Redesigning a minibinder for a MarR family regulator

The target is a MarR family transcriptional regulator from Alphaproteobacteria, possibly a single domain of the full protein.

Target sequence: MKLDVWDQITALFYGIENQLTEELRRSSDLGLSEFRTLKHLSEQPDLELRMQELAEFLMLTQSSTTRVVERLEKRGFVFRDSCPSDKRGKYCVLNEHGKKYIEEAAPVFQDCLERVLKKTFEQKEAREAARALCVLTEA

Starting binder, 72 residues: MSRLYAEFLADIAQVYVKSVDSDDEEVQELKELLAELQEYRARGDPEKARRALRLVARKFARLLRKVDRRRQ

Structure prediction before any mutation:
């Protein structure tokens, strides 16, 4: 990948994330990583993931992931649990309060995302970056 | 280059088609491709998911070029 293509895709990604973070804070009082954590957990069969799996999903370090989970624990949305049969792993588990919260918050987030993307793609540079991403995906 | 970019592309294409609210046949075709992609991912069929994603990328790029032509 050429550096200028990487710069275009990166600018698109961070531009969208910055706008989402601002809109999400106004709409639902959640950070983006917090929202993504709750949403992803709600989609798991047992409403849980190993902390390592969550870190991989969030693309964060283990320590950063732990801080996200700690904030969610403080708000009463998740808890951490140890599996007796897996002594090396801790799990992040979505509780009923967290599940109800994300079910109500998800439509608000969806509306935020749609507004941000509609505005983003009014810009030619964003459309060019998206096309560059498409070319990489076709290869 | 990866699983992250593939998911990012699918996410932005999905929201784009919802935000455009168009009777455009190509928009409807992209919606169908995105639905197929999600189905193959849910079934755990990575080869079909990868193929569907390439078709999504091709169609989305075409739609974005169409927008650029209209604004010139």
């Amino acid at each position: 990948m050429k550096l200028d293509v990487w710069d275009q895709i990166t600018a698109l990604f961070y531009g969208i994330e910055n706008q989402l973070t601002e809109e999400l804070r106004r709409s639902s009082d959640l950070g983006l990583s917090e929202f993504r954590t709750l949403k992803h957990l709600s989609e798991q069969p047992d409403l849980e993931l190993r902390m390592q799996e969550l870190a991989e999903f969030l693309m964060l370090t283990q320590s950063s992931t732990t801080r996200v989970v700690e904030r969610l624990e403080k708000r009463g949305f998740v808890f951490r649990d140890s599996c007796p049969s897996d002594k090396r792993g801790k799990y992040c588990v979505l509780n009923e309060h967290g599940k109800k919260y994300i079910e109500e918050a998800a439509p608000v987030f969806q509306d935020c995302l749609e507004r941000v993307l509609k505005k983003t793609f009014e810009q030619k540079e964003a459309r060019e970056a998206a096309r560059a991403l498409c070319v990489l995906t076709e290869a | 280059m990866s699983r992250l970019y593939a998911e990012f592309l699918a996410d932005i294409a999905q929201v784009y088609v919802k935000s455009v609210d168009s009777d455009d046949e190509e928009v409807q075709e992209l919606k169908e491709l995105l639905a197929e992609l999600q189905e193959y991912r849910a079934r755990g069929d990575p080869e079909k998911a990868r193929r569907a994603l390439r078709l999504v990328a091709r169609k989305f790029a075409r739609l974005l070029r169409k927008v650029d032509r209209r604004r010139q």

The site is mostly helical. Target residues F13, I16, L113, L117, F121, L133 and C134 form a greasy surface, with the charged E114, R127, R131 and E138 nearby. The binder meets it with its first and third helices. Every structure and outcome here comes from prediction, and none has been measured.

Q: Is the binder swap I12→M a predicted gain, loss or neutral for binding?

A: A gain. I12, in the first helix, rests against target L117 and F121. Methionine keeps both and reaches target A130, probably because its longer, unbranched chain fits further into this hydrophobic patch. M12 carries forward.

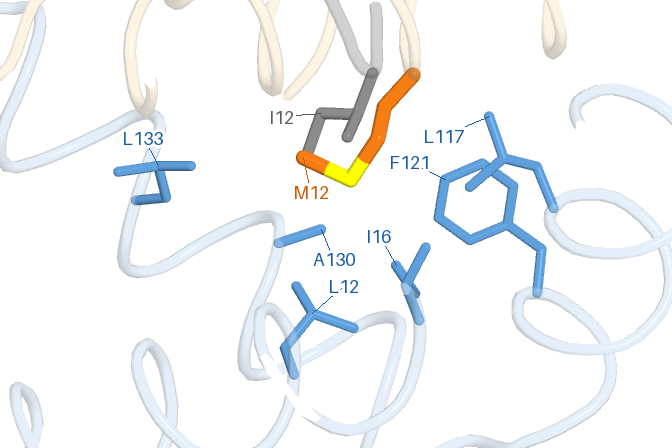
I12→M near target L117, F121 and A130, with the old side chain gray, the new one orange and target residues blue. Throughout, dashed lines are the polar contacts of just the one model drawn; the text follows the consensus of the predictions, so the two can differ.

Q: Is R54→K/A61→L bad news for predicted binding?

A: Yes, very. In the third helix, R54 touches target E138 and A61 sits against target C134. The mutant has no reliable placement. Lysine keeps the charge, so crowding by leucine is a plausible cause, though the swaps are not separated.

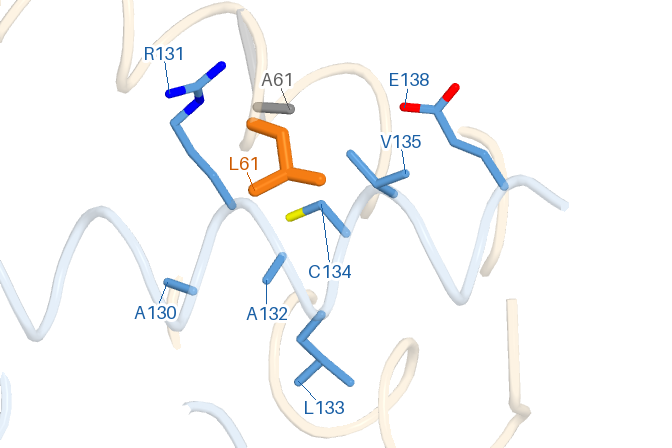
A61→L overlaid on the earlier pose, near target R131, C134 and E138.

Q: Does Y16→D/R65→E tend to improve or spoil modelled binding?

A: It spoils it badly, leaving no convincing complex. Y16 grazes target F121, and R65 lies against the similarly positive target R131. Glutamate should suit that arginine, whereas aspartate puts a charge beside an aromatic ring, which may be costly.

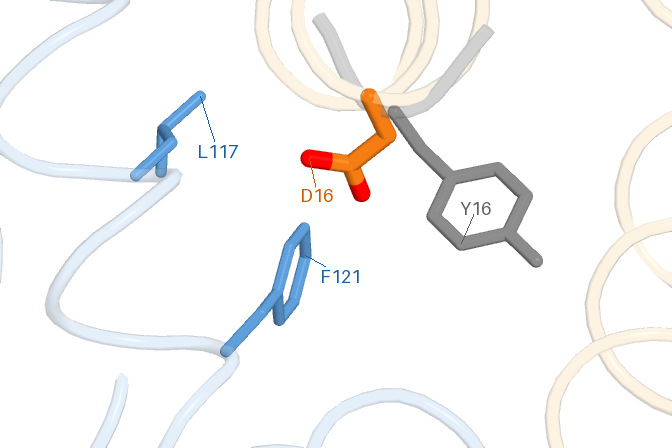
Y16→D overlaid on the earlier pose, near target L117 and F121.

Q: How does M12→V/A57→Y change predicted binding?

A: It erodes it sharply, and the pose becomes uncertain. Valine may fall short of the patch that M12 fills. Tyrosine may be too large where A57, in the third helix, nestles against target C134 and T137.

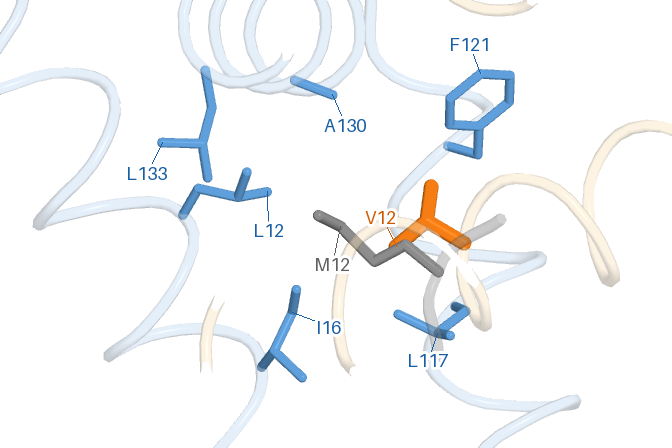
M12→V near target L117, F121 and A130.

Q: Gain, loss or neutral: what is the prediction for E7→F/D11→M?

A: A large loss. In the first helix, E7 brushes target F57, but phenylalanine finds no stable partner. M11 touches target L113 just as D11 does, while the binder's F8 loses target L12. The added grease seems to buy nothing, though these small shifts hardly explain so big a drop.

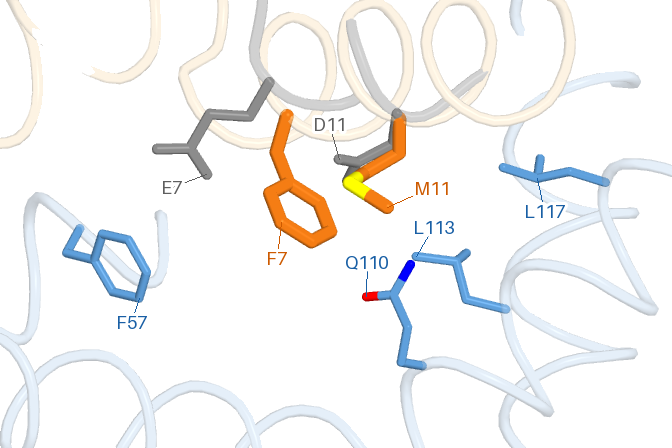
E7→F/D11→M near target F57, L113 and L117.

Q: Is Y5→L/L53→F bad news for modelled binding?

A: Yes, the mutant fares far worse and cannot be placed with confidence. Y5 lies against target W6 and F13, and L53 against target T137. Losing a ring among aromatics could hurt, as could adding bulk beside the threonine.

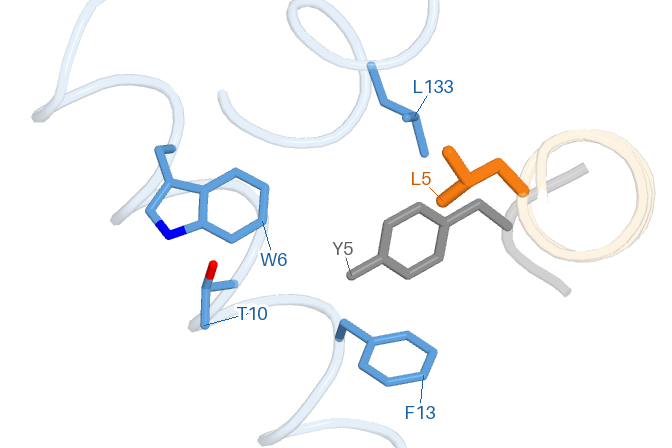
Y5→L near target W6, F13 and L133.

Q: Is A57→M/R65→Y expected to improve or spoil binding?

A: It spoils it severely, with no dependable pose. A57 again gives way to something larger against target C134 and T137, which hints at limited room. Tyrosine also replaces the arginine beside target R131 and may share the blame.

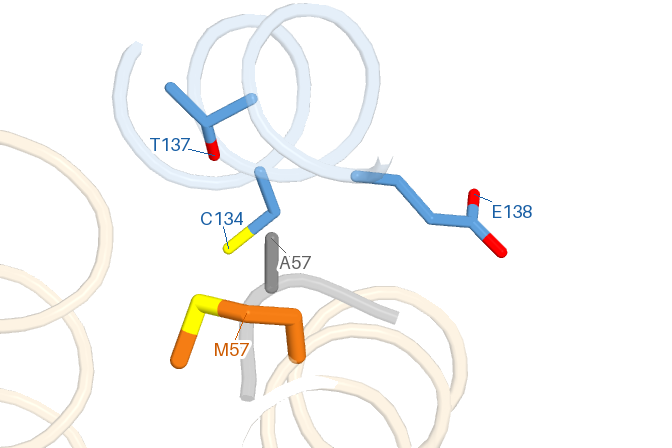
A57→M near target C134, T137 and E138.

Q: What does L9→T/M12→Y do to computed binding?

A: It weakens it greatly, and no clear arrangement emerges. In the first helix, L9 touches target T137, and threonine is shorter, more polar and less helix-friendly. A rigid tyrosine may also fit poorly where M12 meets target L117, F121 and A130.

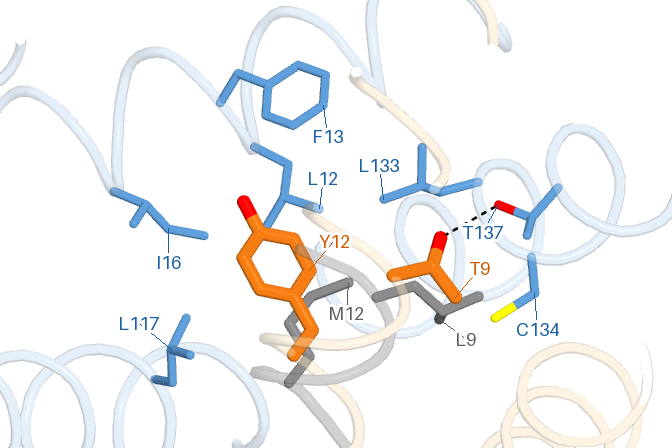
L9→T/M12→Y near target L117, L133 and T137.

Q: Does L4→R/Y5→Q come out as a predicted gain, loss or neutral?

A: A loss. R4 keeps leucine's contacts with target F13 and M59 and forms a salt bridge with target E17, but it also approaches the positive target R36. Q5 only skims target W6 and L133, where tyrosine lies against target W6 and F13. The binder's F8 and M12 lose contacts too, so thinner packing probably outweighs the new bridge.

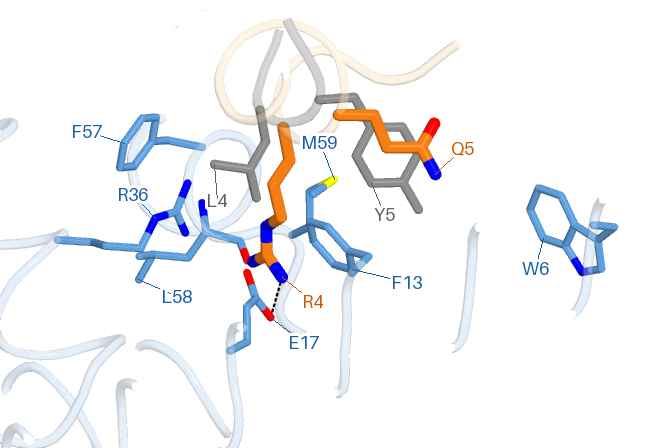
L4→R/Y5→Q near target W6, F13, E17, R36 and M59.

Q: Is S19→E bad news for predicted binding?

A: No, neither good nor bad. S19, in the first helix, touches target K118, and glutamate adds a salt bridge to it. Water may compete with that pairing and limit its value. The best design so far keeps serine.

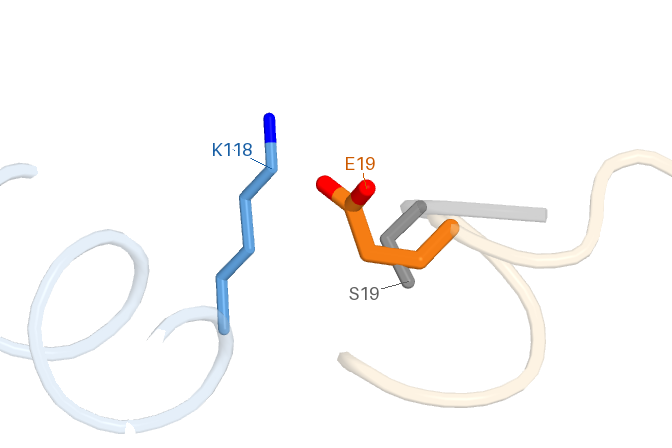
S19→E beside target K118.

Q: Does A57→K/L64→Q improve or spoil binding in the prediction?

A: It spoils it heavily, leaving the docking unresolved. Lysine brings length and charge to alanine's spot against target C134 and T137. Glutamine makes position 64 polar, where leucine in the third helix lies across target R127, A130 and R131.

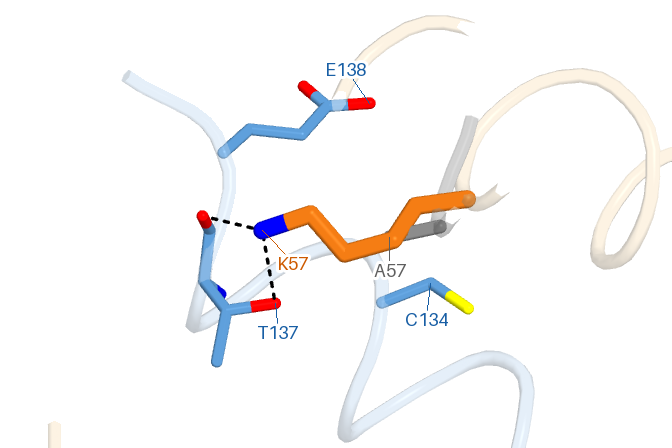
A57→K near target C134, T137 and E138.

Q: How does L64→A change modelled binding?

A: It erodes it drastically, and this swap alone is enough to lose a trustworthy pose. Arginine has a greasy stem below its charged tip, so leucine can pack with target R127 and R131 as well as A130. Alanine is probably too short to do so.

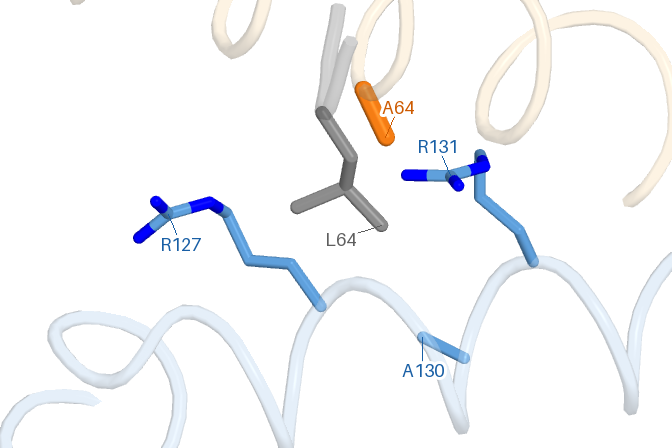
L64→A near target R127, A130 and R131.

Q: Is D68→Q a computed gain, loss or neutral for binding?

A: A large loss. D68, a turn beyond the binder's L64, forms a salt bridge with target R127. Glutamine can hydrogen bond but has no charge, and the mutant finds no convincing position. This arginine-rich patch appears to need the acid.

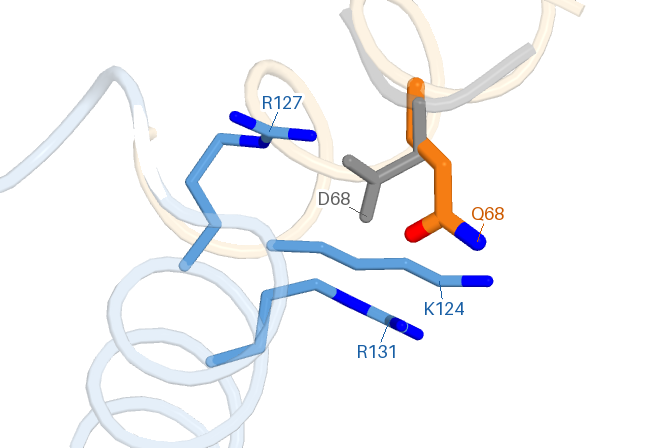
D68→Q overlaid on the earlier pose, near target K124, R127 and R131.

Q: Is D11→E/R71→I bad news for expected binding?

A: Yes, it does far worse, with no reliable complex. Glutamate lengthens the acid that touches target L113. R71, at the end of the third helix, hydrogen bonds to the backbone of target E122 despite the positive target R127 nearby. Isoleucine's side chain cannot make that bond, which may be the greater cost.

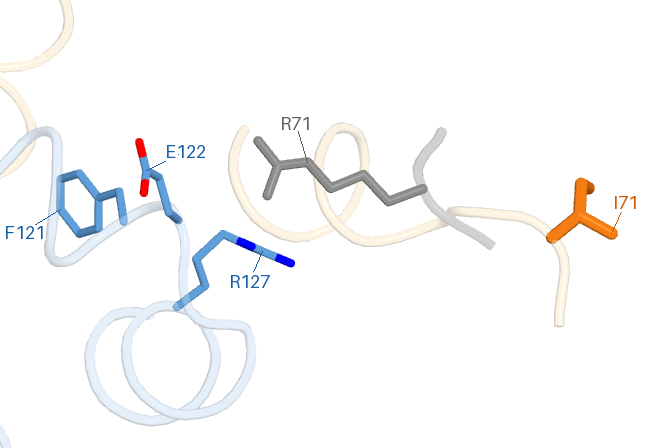
R71→I overlaid on the earlier pose, near target F121, E122 and R127.

Q: Does R65→E on its own improve or spoil predicted binding?

A: It seems to do neither. Repulsion from target R131 becomes a salt bridge, yet the design is no better off, and R65 stays. This points to Y16→D as the likely trouble in the earlier Y16→D/R65→E mutant.

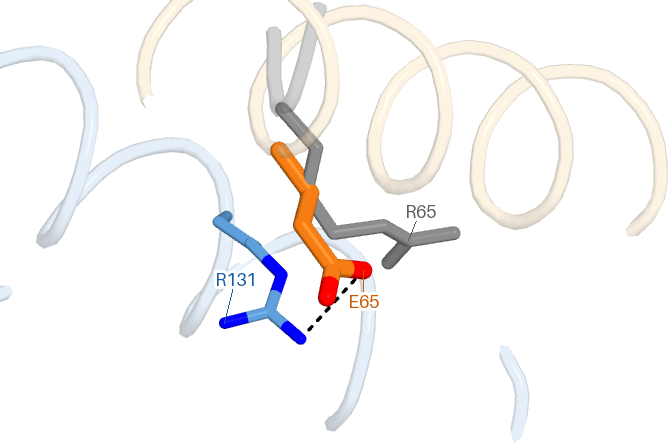
R65→E beside target R131.

Q: How does F8→L/A61→G change computed binding?

A: It boosts it. In the first helix, F8 touches target L12, F13, I16 and L133, while leucine keeps only F13 and I16. G61 just skims target R131 and C134, where alanine presses on C134, and the binder's R3 now reaches target F57. Smaller residues may let the helices settle better, but neither swap can be credited alone. Both join M12 in the best design so far.

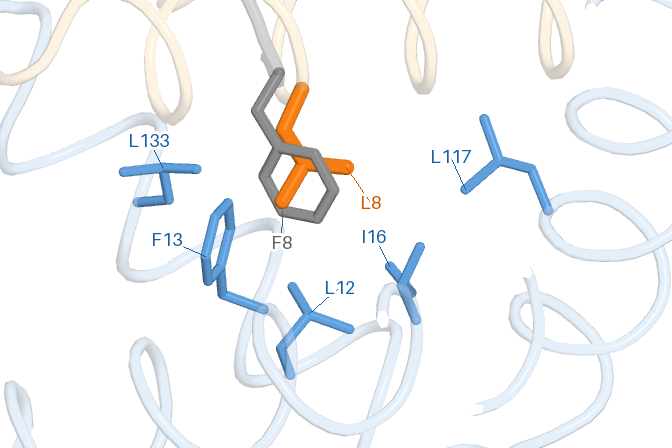
F8→L near target L12, F13, I16 and L133.

Q: Is R3→N/A57→Y a modelled gain, loss or neutral?

A: A large loss, with no well-defined pose. Asparagine shortens the side chain that has just reached target F57, and tyrosine again enlarges the binder's A57 against target C134 and T137. Every mutant with a bigger residue there does poorly, although each carries another swap.

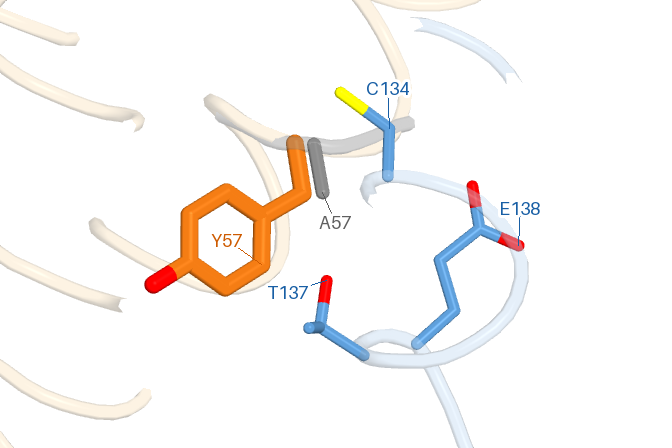
A57→Y near target C134, T137 and E138.

Q: Is Y16→F/S19→E bad news for predicted binding?

A: No, it is good news. Y16 only grazes target F121, whereas phenylalanine, lacking the hydroxyl, settles against it. S19 has no stable contact by this point, and E19 forms a salt bridge with target K118. The binder's L9 also gains target C134. S19→E alone was neutral on an earlier design, which hints at a role for F16, but the two may work together. Both are kept.

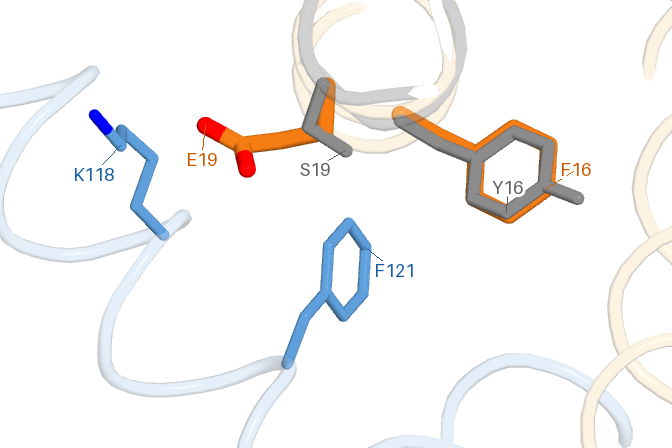
Y16→F/S19→E beside target F121 and K118.

That mutant is the best overall. It carries F8→L/I12→M/Y16→F/S19→E/A61→G, has a confidently modelled interface and is predicted to bind far better than the starting design.

Final binder: MSRLYAELLADMAQVFVKEVDSDDEEVQELKELLAELQEYRARGDPEKARRALRLVARKFGRLLRKVDRRRQ

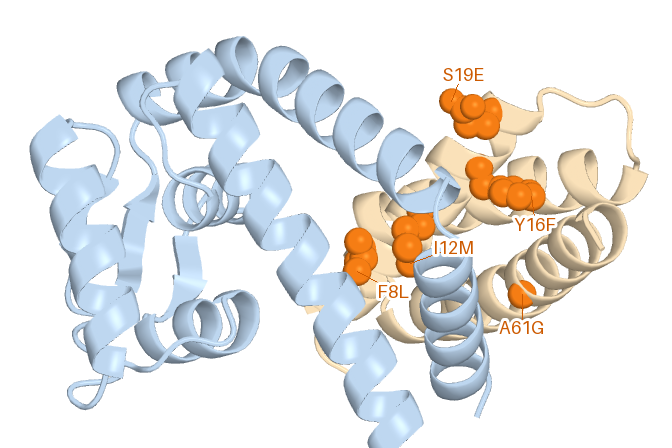
The whole final complex, with the target pale blue, the binder pale orange and side chains that differ from the start as orange spheres.

The predictions favor a well-fitted hydrophobic face on the binder's first helix. Flexible methionine at 12 suits target L117, F121 and A130. The best combination also has leucine at 8 against target F13 and I16, phenylalanine at 16 against target F121, and the original L4, Y5 and L9.

On the third helix, they favor leucine at 64 and an acid at 68 for target R127 and R131. Small residues at 57 and 61 seem to suit target C134, though that evidence comes from paired swaps.

The changes to avoid are shortening L64, neutralizing D68 and, less certainly, adding bulk at 57 or 61, putting an acid at 16 or making 4 and 5 more polar. Salt bridges from binder positions 19 and 65 are tolerated, but neither improves predicted binding by itself.